Client: The site mixes exposed nonpolar side chains with arginines, so a binder has to cover greasy surface without stranding charges. The target is a DUF3293 domain-containing protein from a Gemmatimonadota bacterium.

Target sequence: MKPVSRGKLQAYATTVLEFGGSGTSSIDLRRPIGAADLRLLAGLGLSGEFAVITAYNPRGRPSPPASRNNVRMQSRLEQELRSAGIVAVPVDGCSPDRQHREASVAVCIPEDRAREWAIRYRQDAIFWFDRSRFWIVGALEGFVRVPLPLGAGTLGG

Starting minibinder: MTRFERAMARLAKKYNAEAENASDDVFLLWAKDDDGKPLFYVLFEDKDGVLYFSDNNKKPKPIRLD

Co-folded model of the target and the binder:
């Protein structure tokens, strides 16, 4: 089990989720979930509880942008989910300035199952949506569950 | 001091942790075990004033401070 990093926690807590490749279909995890966010999620088939998982940057090690390994691993994750009969909704996890972007998927499966998928792909954590708020839930960093939003957006720097 | 702040103070002392006020309704508690390994806890307050505490990536459980 990996130790929790304050810097990684801040990175998770300042994530913007972008759905469907549209720049206007986003949920900023620095802000509370409102009615418009719930309508967006419902329109994507995400009207219940779900997780956001990725195969990008295993073990939290950054790769160059457009890394072929990141793309390959994400394609494998998506293929394995499909083979398991799990519907995956595309979503990008982005920094607020959009300088960092990780292709991800939203999946309506039990939280413990989503954590197992994330561990398989060597990911530190997942996002979990409980119908009202997102949570950071440890996978390889498997000892905490943190409710969002945090005040991390006010730390900007 | 609010009930939230009292809960934070008691839990920080109990777990020998440094508390960080992460938002209006979240404290993060940073500690280490006897081997120097990091321990991390979360205290948060929901909209109804119910306090929740979680450790080791477990679901938050309601707590009471009487």
């Amino acid at each position: 089990m990996k130790p929790v990093s304050r810097g990684k926690l801040q990175a998770y807590a300042t994530t913007v989720l972008e759905f469907g490749g549209s720049g206007t279909s986003s949920i900023d995890l620095r802000r509370p979930i409102g009615a418009a966010d719930l309508r967006l999620l419902a329109g994507l088939g995400l009207s219940g509880e779900f997780a956001v998982i990725t195969a990008y940057n295993p073990r939290g090690r950054p790769s160059p942008p457009a890394s072929r390994n990141n793309v390959r691993m994400q394609s494998r994750l998506e293929q394995e989910l499909r083979s398991a009969g799990i519907v995956a909704v595309p979503v990008d996890g982005c920094s607020p300035d959009r300088q960092h972007r990780e292709a991800s998927v939203a999946v309506c499966i039990p939280e413990d199952r989503a954590r197992e998928w994330a561990i398989r792909y060597r990911q530190d954590a997942i996002f979990w949506f409980d119908r009202s708020r997102f949570w950071i839930v440890g996978a390889l960093e498997g000892f905490v569950r943190v409710p969002l939003p945090l005040g991390a957006g006010t730390l900007g720097g | 001091m609010t009930r939230f702040e009292r809960a934070m103070a008691r839990l920080a002392k109990k777990y020998n942790a440094e508390a960080e006020n992460a938002s209006d309704d979240v404290f993060l508690l940073w500690a280490k075990d006897d081997d120097g390994k990091p321990l991390f806890y979360v205290l948060f307050e929901d909209k109804d004033g119910v306090l929740y505490f979680s450790d080791n990536n477990k679901k938050p459980k309601p707590i009471r401070l009487d």

How do they fit together?

Consultant: Every structure and outcome here is a computed prediction, untested by experiment. The binder's sheet lays W30 and F40 against target V4 and L9, F44 against target W135 and P147, and V26 against target P147 and L150. Binder E20 and D25 form salt bridges with target R6 and R133. Each design is compared with the incumbent, the best so far.

Client: What happens with S23V and N57I in the binder?

Consultant: The modelled interaction gets weaker. In the incumbent, strand residue S23 rests on target L150, and loop residue N57 makes a backbone hydrogen bond with target F143. The variant has no reliable placement, so neither replacement can be singled out.

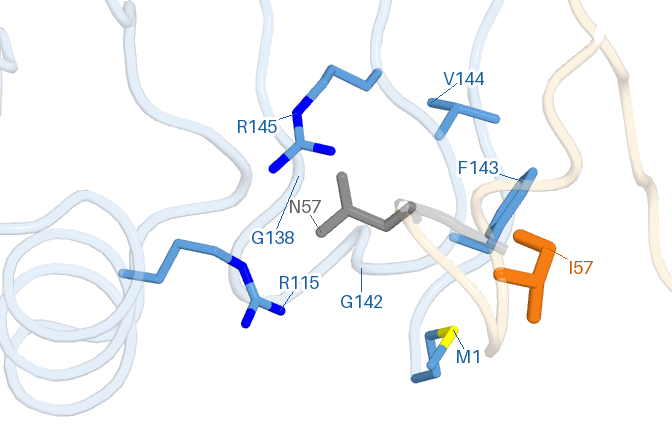
N57I is overlaid on the earlier pose near target F143 and R145, with the old side chain gray, the new one orange and target residues blue. Throughout, dashed lines are the polar contacts of just the one model drawn; a bond that most other predictions lack is treated as absent in the text.

Client: And Y41K with K58Y?

Consultant: That pair is predicted to weaken binding. Neither strand residue Y41 nor loop residue K58 holds a steady target contact, and the variant's position is uncertain, so contacts don't explain the loss.

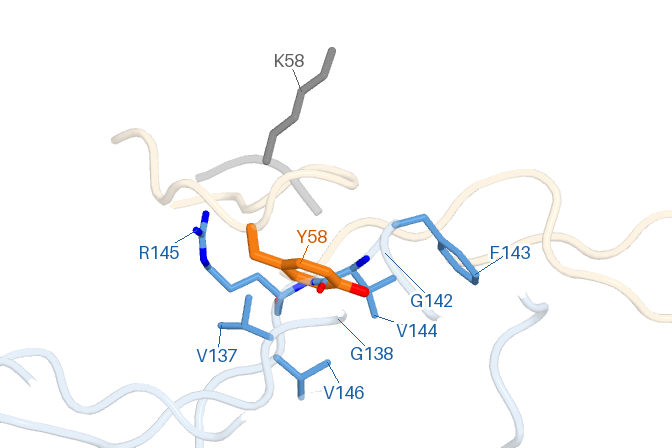
K58Y is overlaid on the earlier pose near target F143, V144 and R145.

Client: What about S54A, N56A and P60A?

Consultant: This design is predicted to bind more weakly, with no clear docking. Binder S54 originally grazes target R145, P60 leans on it, and N56 bonds through its backbone to target F143. Alanine keeps those backbone groups, but losing asparagine and proline may change the loop's shape.

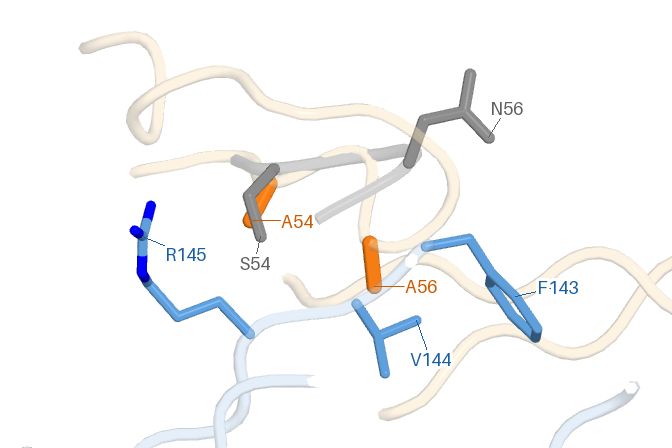
N56A and S54A are overlaid on the earlier pose beside target F143, V144 and R145.

Client: How do E20N and N57Q fare?

Consultant: They are predicted to be deleterious. Asparagine lacks the charge that pairs binder E20, on the first strand, with target R6, while glutamine lengthens the side chain beside target F143. Either could matter, but the new arrangement is too uncertain to tell.

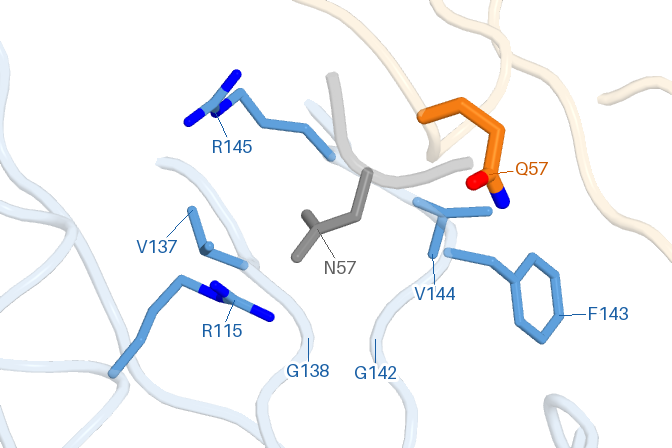
N57Q is overlaid on the earlier pose near target G142, F143 and V144.

Client: Take E20R, N56E and P60A.

Consultant: Modelled binding gets weaker, and no dependable pose emerges. Binder R20 would face target R6 with a like charge, and the other replacements alter the loop along target F143 and R145. The starting design remains the incumbent.

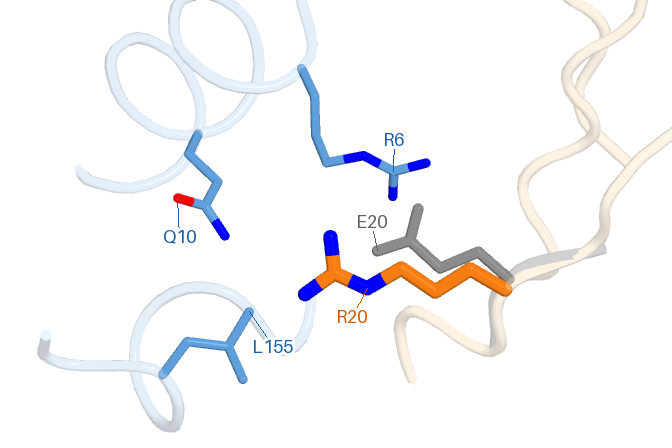
E20R is overlaid on the earlier pose near target R6, Q10 and L155.

Client: What do N21H and N57T do?

Consultant: They are predicted to strengthen binding, and both carry forward. Strand position 21 goes from no steady contact to brushing target T154. Position 57 loses its backbone bond with target F143 and just reaches target M1, while binder A22 loses its packing against target L150. These contacts don't account for the gain.

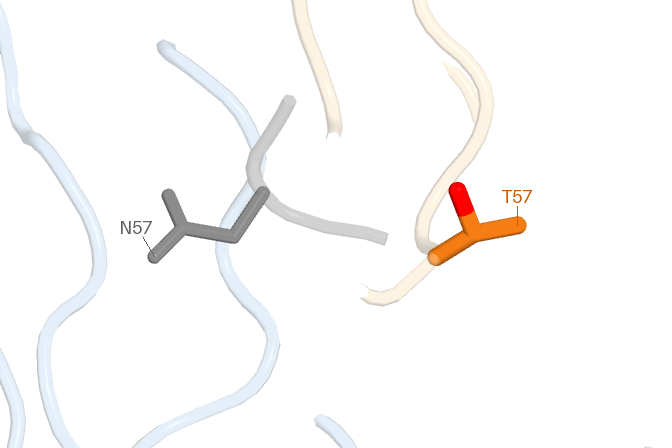
N57T is shown with the old binder overlaid on the new pose and no target residue near enough to draw.

Client: How about S23A with F40L?

Consultant: The modelled interaction gets stronger, making this the incumbent. Position 23 stays against target L150, which suits a nonpolar alanine. On the third strand, F40 spans target V4, L9, F143 and V146, whereas L40 keeps only V4. However, binder E18 gains a salt bridge with target R6, A22 and W30 settle against target L150 and V4 respectively, and E20 leaves target T154. The smaller leucine may let the sheet seat better, though its effect isn't isolated.

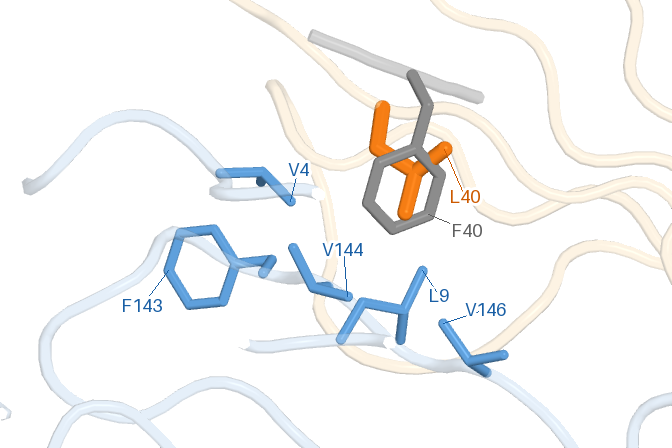
F40L is shown among target V4, L9, F143, V144 and V146.

Client: And D34K, L39K and D55E?

Consultant: Together they are predicted to be beneficial, and all are kept. None of these positions had a steady contact. Now strand residue K39 skims target V4, loop residue E55 skims target V144, and K34 still has no partner. Elsewhere, binder T57 nestles against target R115, G138 and V144, while A23 loses its packing on target L150, and N56 and P60 lose theirs on target F143. The benefit may come indirectly, from a repositioned loop.

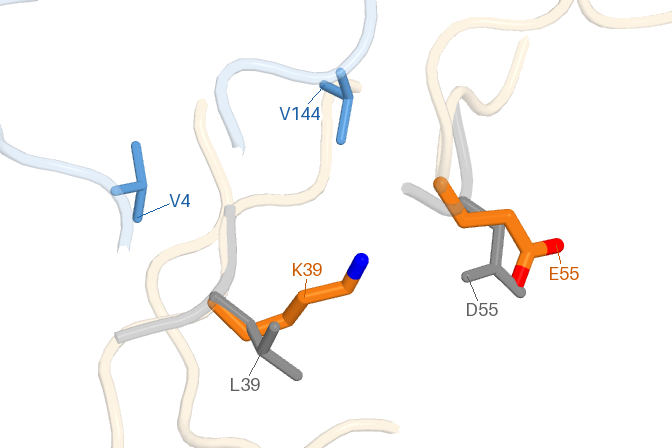
L39K and D55E are shown with target V4 and V144.

Client: What comes of L40M with F44Q?

Consultant: The design is predicted to bind much more weakly and has no settled pose. In the incumbent, L40 contacts target V4 and F143, and F44, on the same strand, lies against target R133, W135 and P147. Polar glutamine probably covers those rings poorly, though the flexible methionine may contribute.

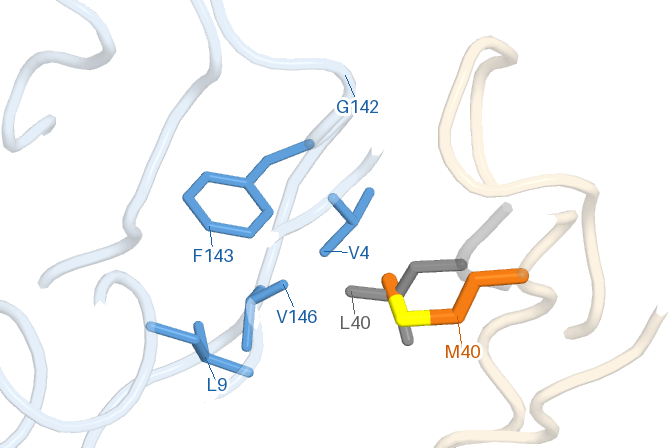
L40M is shown near target V4, L9 and F143.

Client: And L40D with F44Y?

Consultant: They are predicted to weaken binding greatly. The binder docks differently: D40 leaves target V4 and F143 for a salt bridge with target R120, and Y44 has no lasting contact. Burying a carboxylate in the original nonpolar patch would be costly, which may explain the move. Tyrosine can't be judged separately.

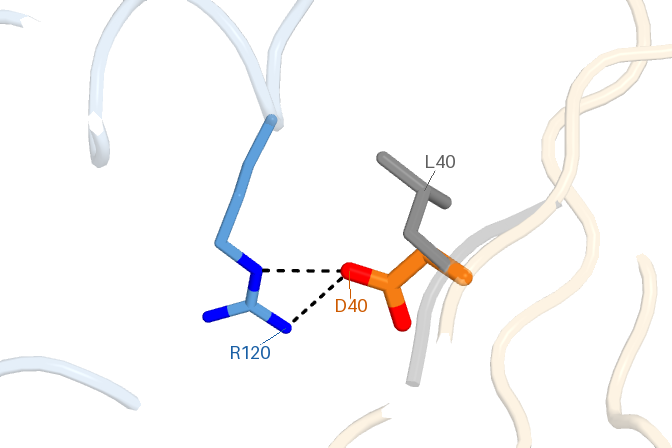
L40D is shown near target R120, with the old binder overlaid on the new pose.

Client: What about T57I and K58R?

Consultant: The modelled interaction gets weaker. Binder T57 fits against target R115, V137, G138 and V144, with a hydrogen bond to R145 that involves the backbone. I57 retains only R115, although binder V42 and S54 pick up target V144. Position 58 grazes target R145 either way. Isoleucine is larger and lacks a hydroxyl, so it probably suits this partly polar niche less well.

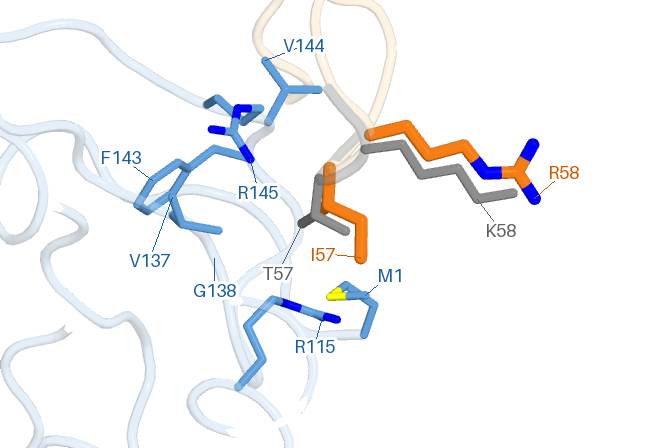
T57I and K58R are shown with target R115, V137, G138, V144 and R145.

Client: How does V26I with L40K turn out?

Consultant: It is predicted to be strongly deleterious, leaving the binder's placement unresolved. V26, on the second strand, ordinarily contacts target P147 and L150, where isoleucine adds bulk. Lysine at 40 would bring a charge against target V4 and F143, which seems the likelier problem.

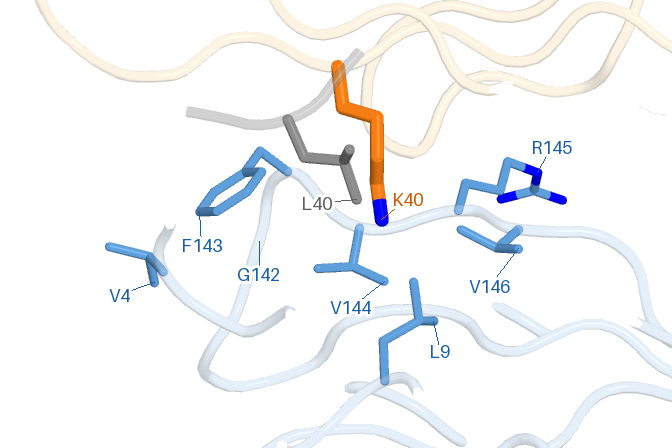
L40K is shown near target V4, L9, F143 and V146.

Client: And A22L with L28W?

Consultant: Predicted binding weakens sharply, with no trustworthy pose. Binder A22 sits against target L150 and bonds backbone to backbone with G151, while L28 lightly touches target L9 and V146. Enlarging these strand residues may hold the backbones apart.

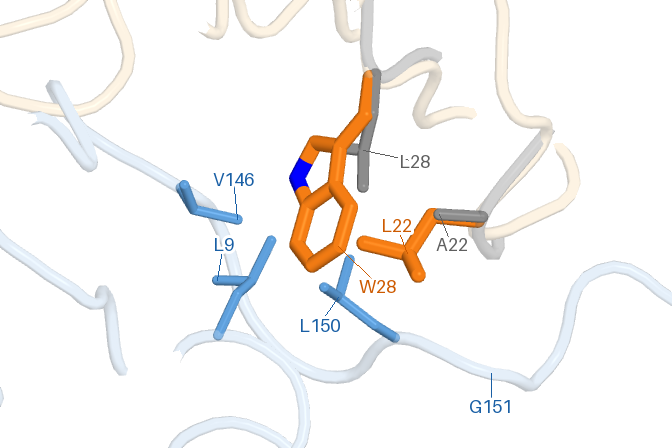
A22L and L28W are overlaid on the earlier pose near target L9, V146, L150 and G151.

Client: What happens with F44W and K59P?

Consultant: This design is predicted to bind more weakly. Binder W44 keeps target W135 and P147 but loses R133, and loop position 59 only brushes target R145 before and after. Binder A23 regains target L150, while K37 loses target P3. The larger ring may fit less well, or proline may constrain the loop.

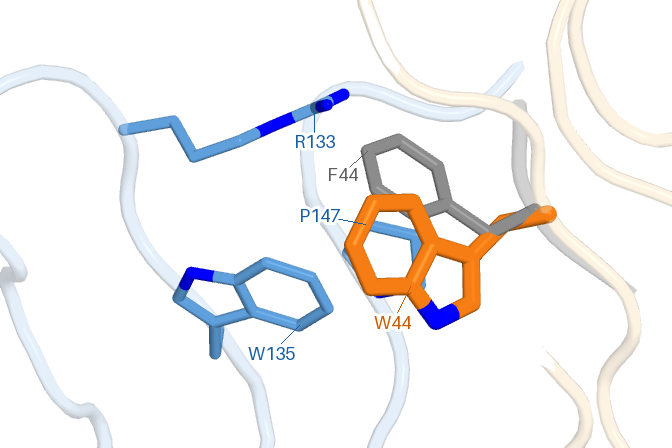
F44W is shown with target R133, W135 and P147.

Client: Consider A23L, K37Y and S54R.

Consultant: The modelled interaction gets far weaker, and its geometry is uncertain. In the incumbent, A23 skirts the target loop around L150, K37 rests on target P3, and S54 grazes target V144 and R145. Leucine may crowd that loop, and arginine may repel R145.

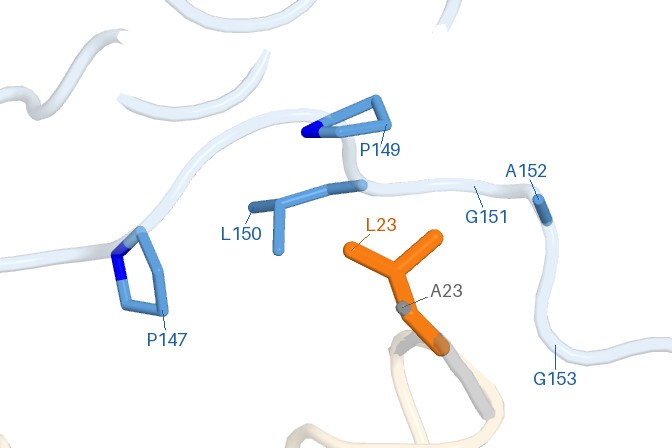
A23L is overlaid on the earlier pose near target P149, L150, G151 and A152.

Client: And P38F with L40F?

Consultant: They are predicted to weaken binding severely. Strand position 38 only skims target P3 and V4 with either residue. F40 adds target L9, V144 and V146 to leucine's contacts, but the binder loses the E18 salt bridge with target R6, K37's contact with target P3 and T57's with target V144. Local bulk may unseat the wider interface, though losing the proline could also matter.

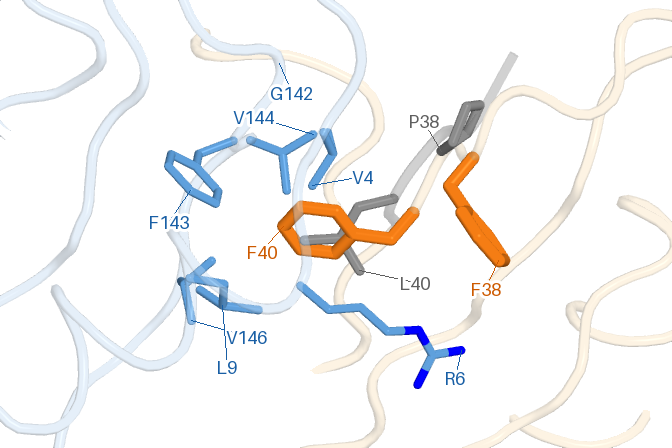
L40F and P38F are shown with target V4, L9, F143, V144 and V146.

Client: Which design is best overall?

Consultant: The one carrying N21H, S23A, D34K, L39K, F40L, D55E and N57T. It is predicted to bind far more tightly than the start, and its interface is modelled with confidence.

Final sequence: MTRFERAMARLAKKYNAEAEHAADDVFLLWAKDKDGKPKLYVLFEDKDGVLYFSENTKKPKPIRLD

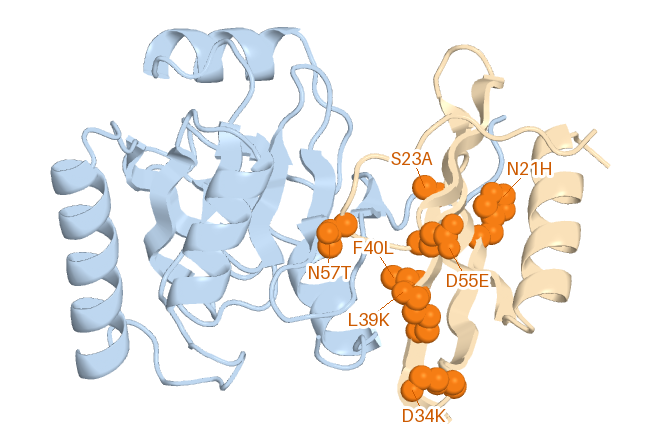
The final complex shows the target in pale blue, the binder in pale orange and the changed side chains as orange spheres.

Client: So what does this target want?

Consultant: The predictions favor a nonpolar sheet face with side chains sized to fit. That means binder W30 over target V4, R6 and L9, leucine at 40 against target V4 and F143, valines at 26 and 42 against target P147 and V146, and phenylalanine at 44 beside target W135. Small residues at 22 and 23 suit the target loop at L150 and G151, and threonine at 57 suits the niche by target G138 and R145. Around the edges, acidic E18 and D25 pair with target R6 and R133, and K37 rests on target P3.

The predictions disfavor charge at 40, extra bulk at 22, 23, 28 and 40, departures from phenylalanine at 44, and isoleucine or glutamine at 57. Since the replacements all come in groups, each of these preferences is an inference.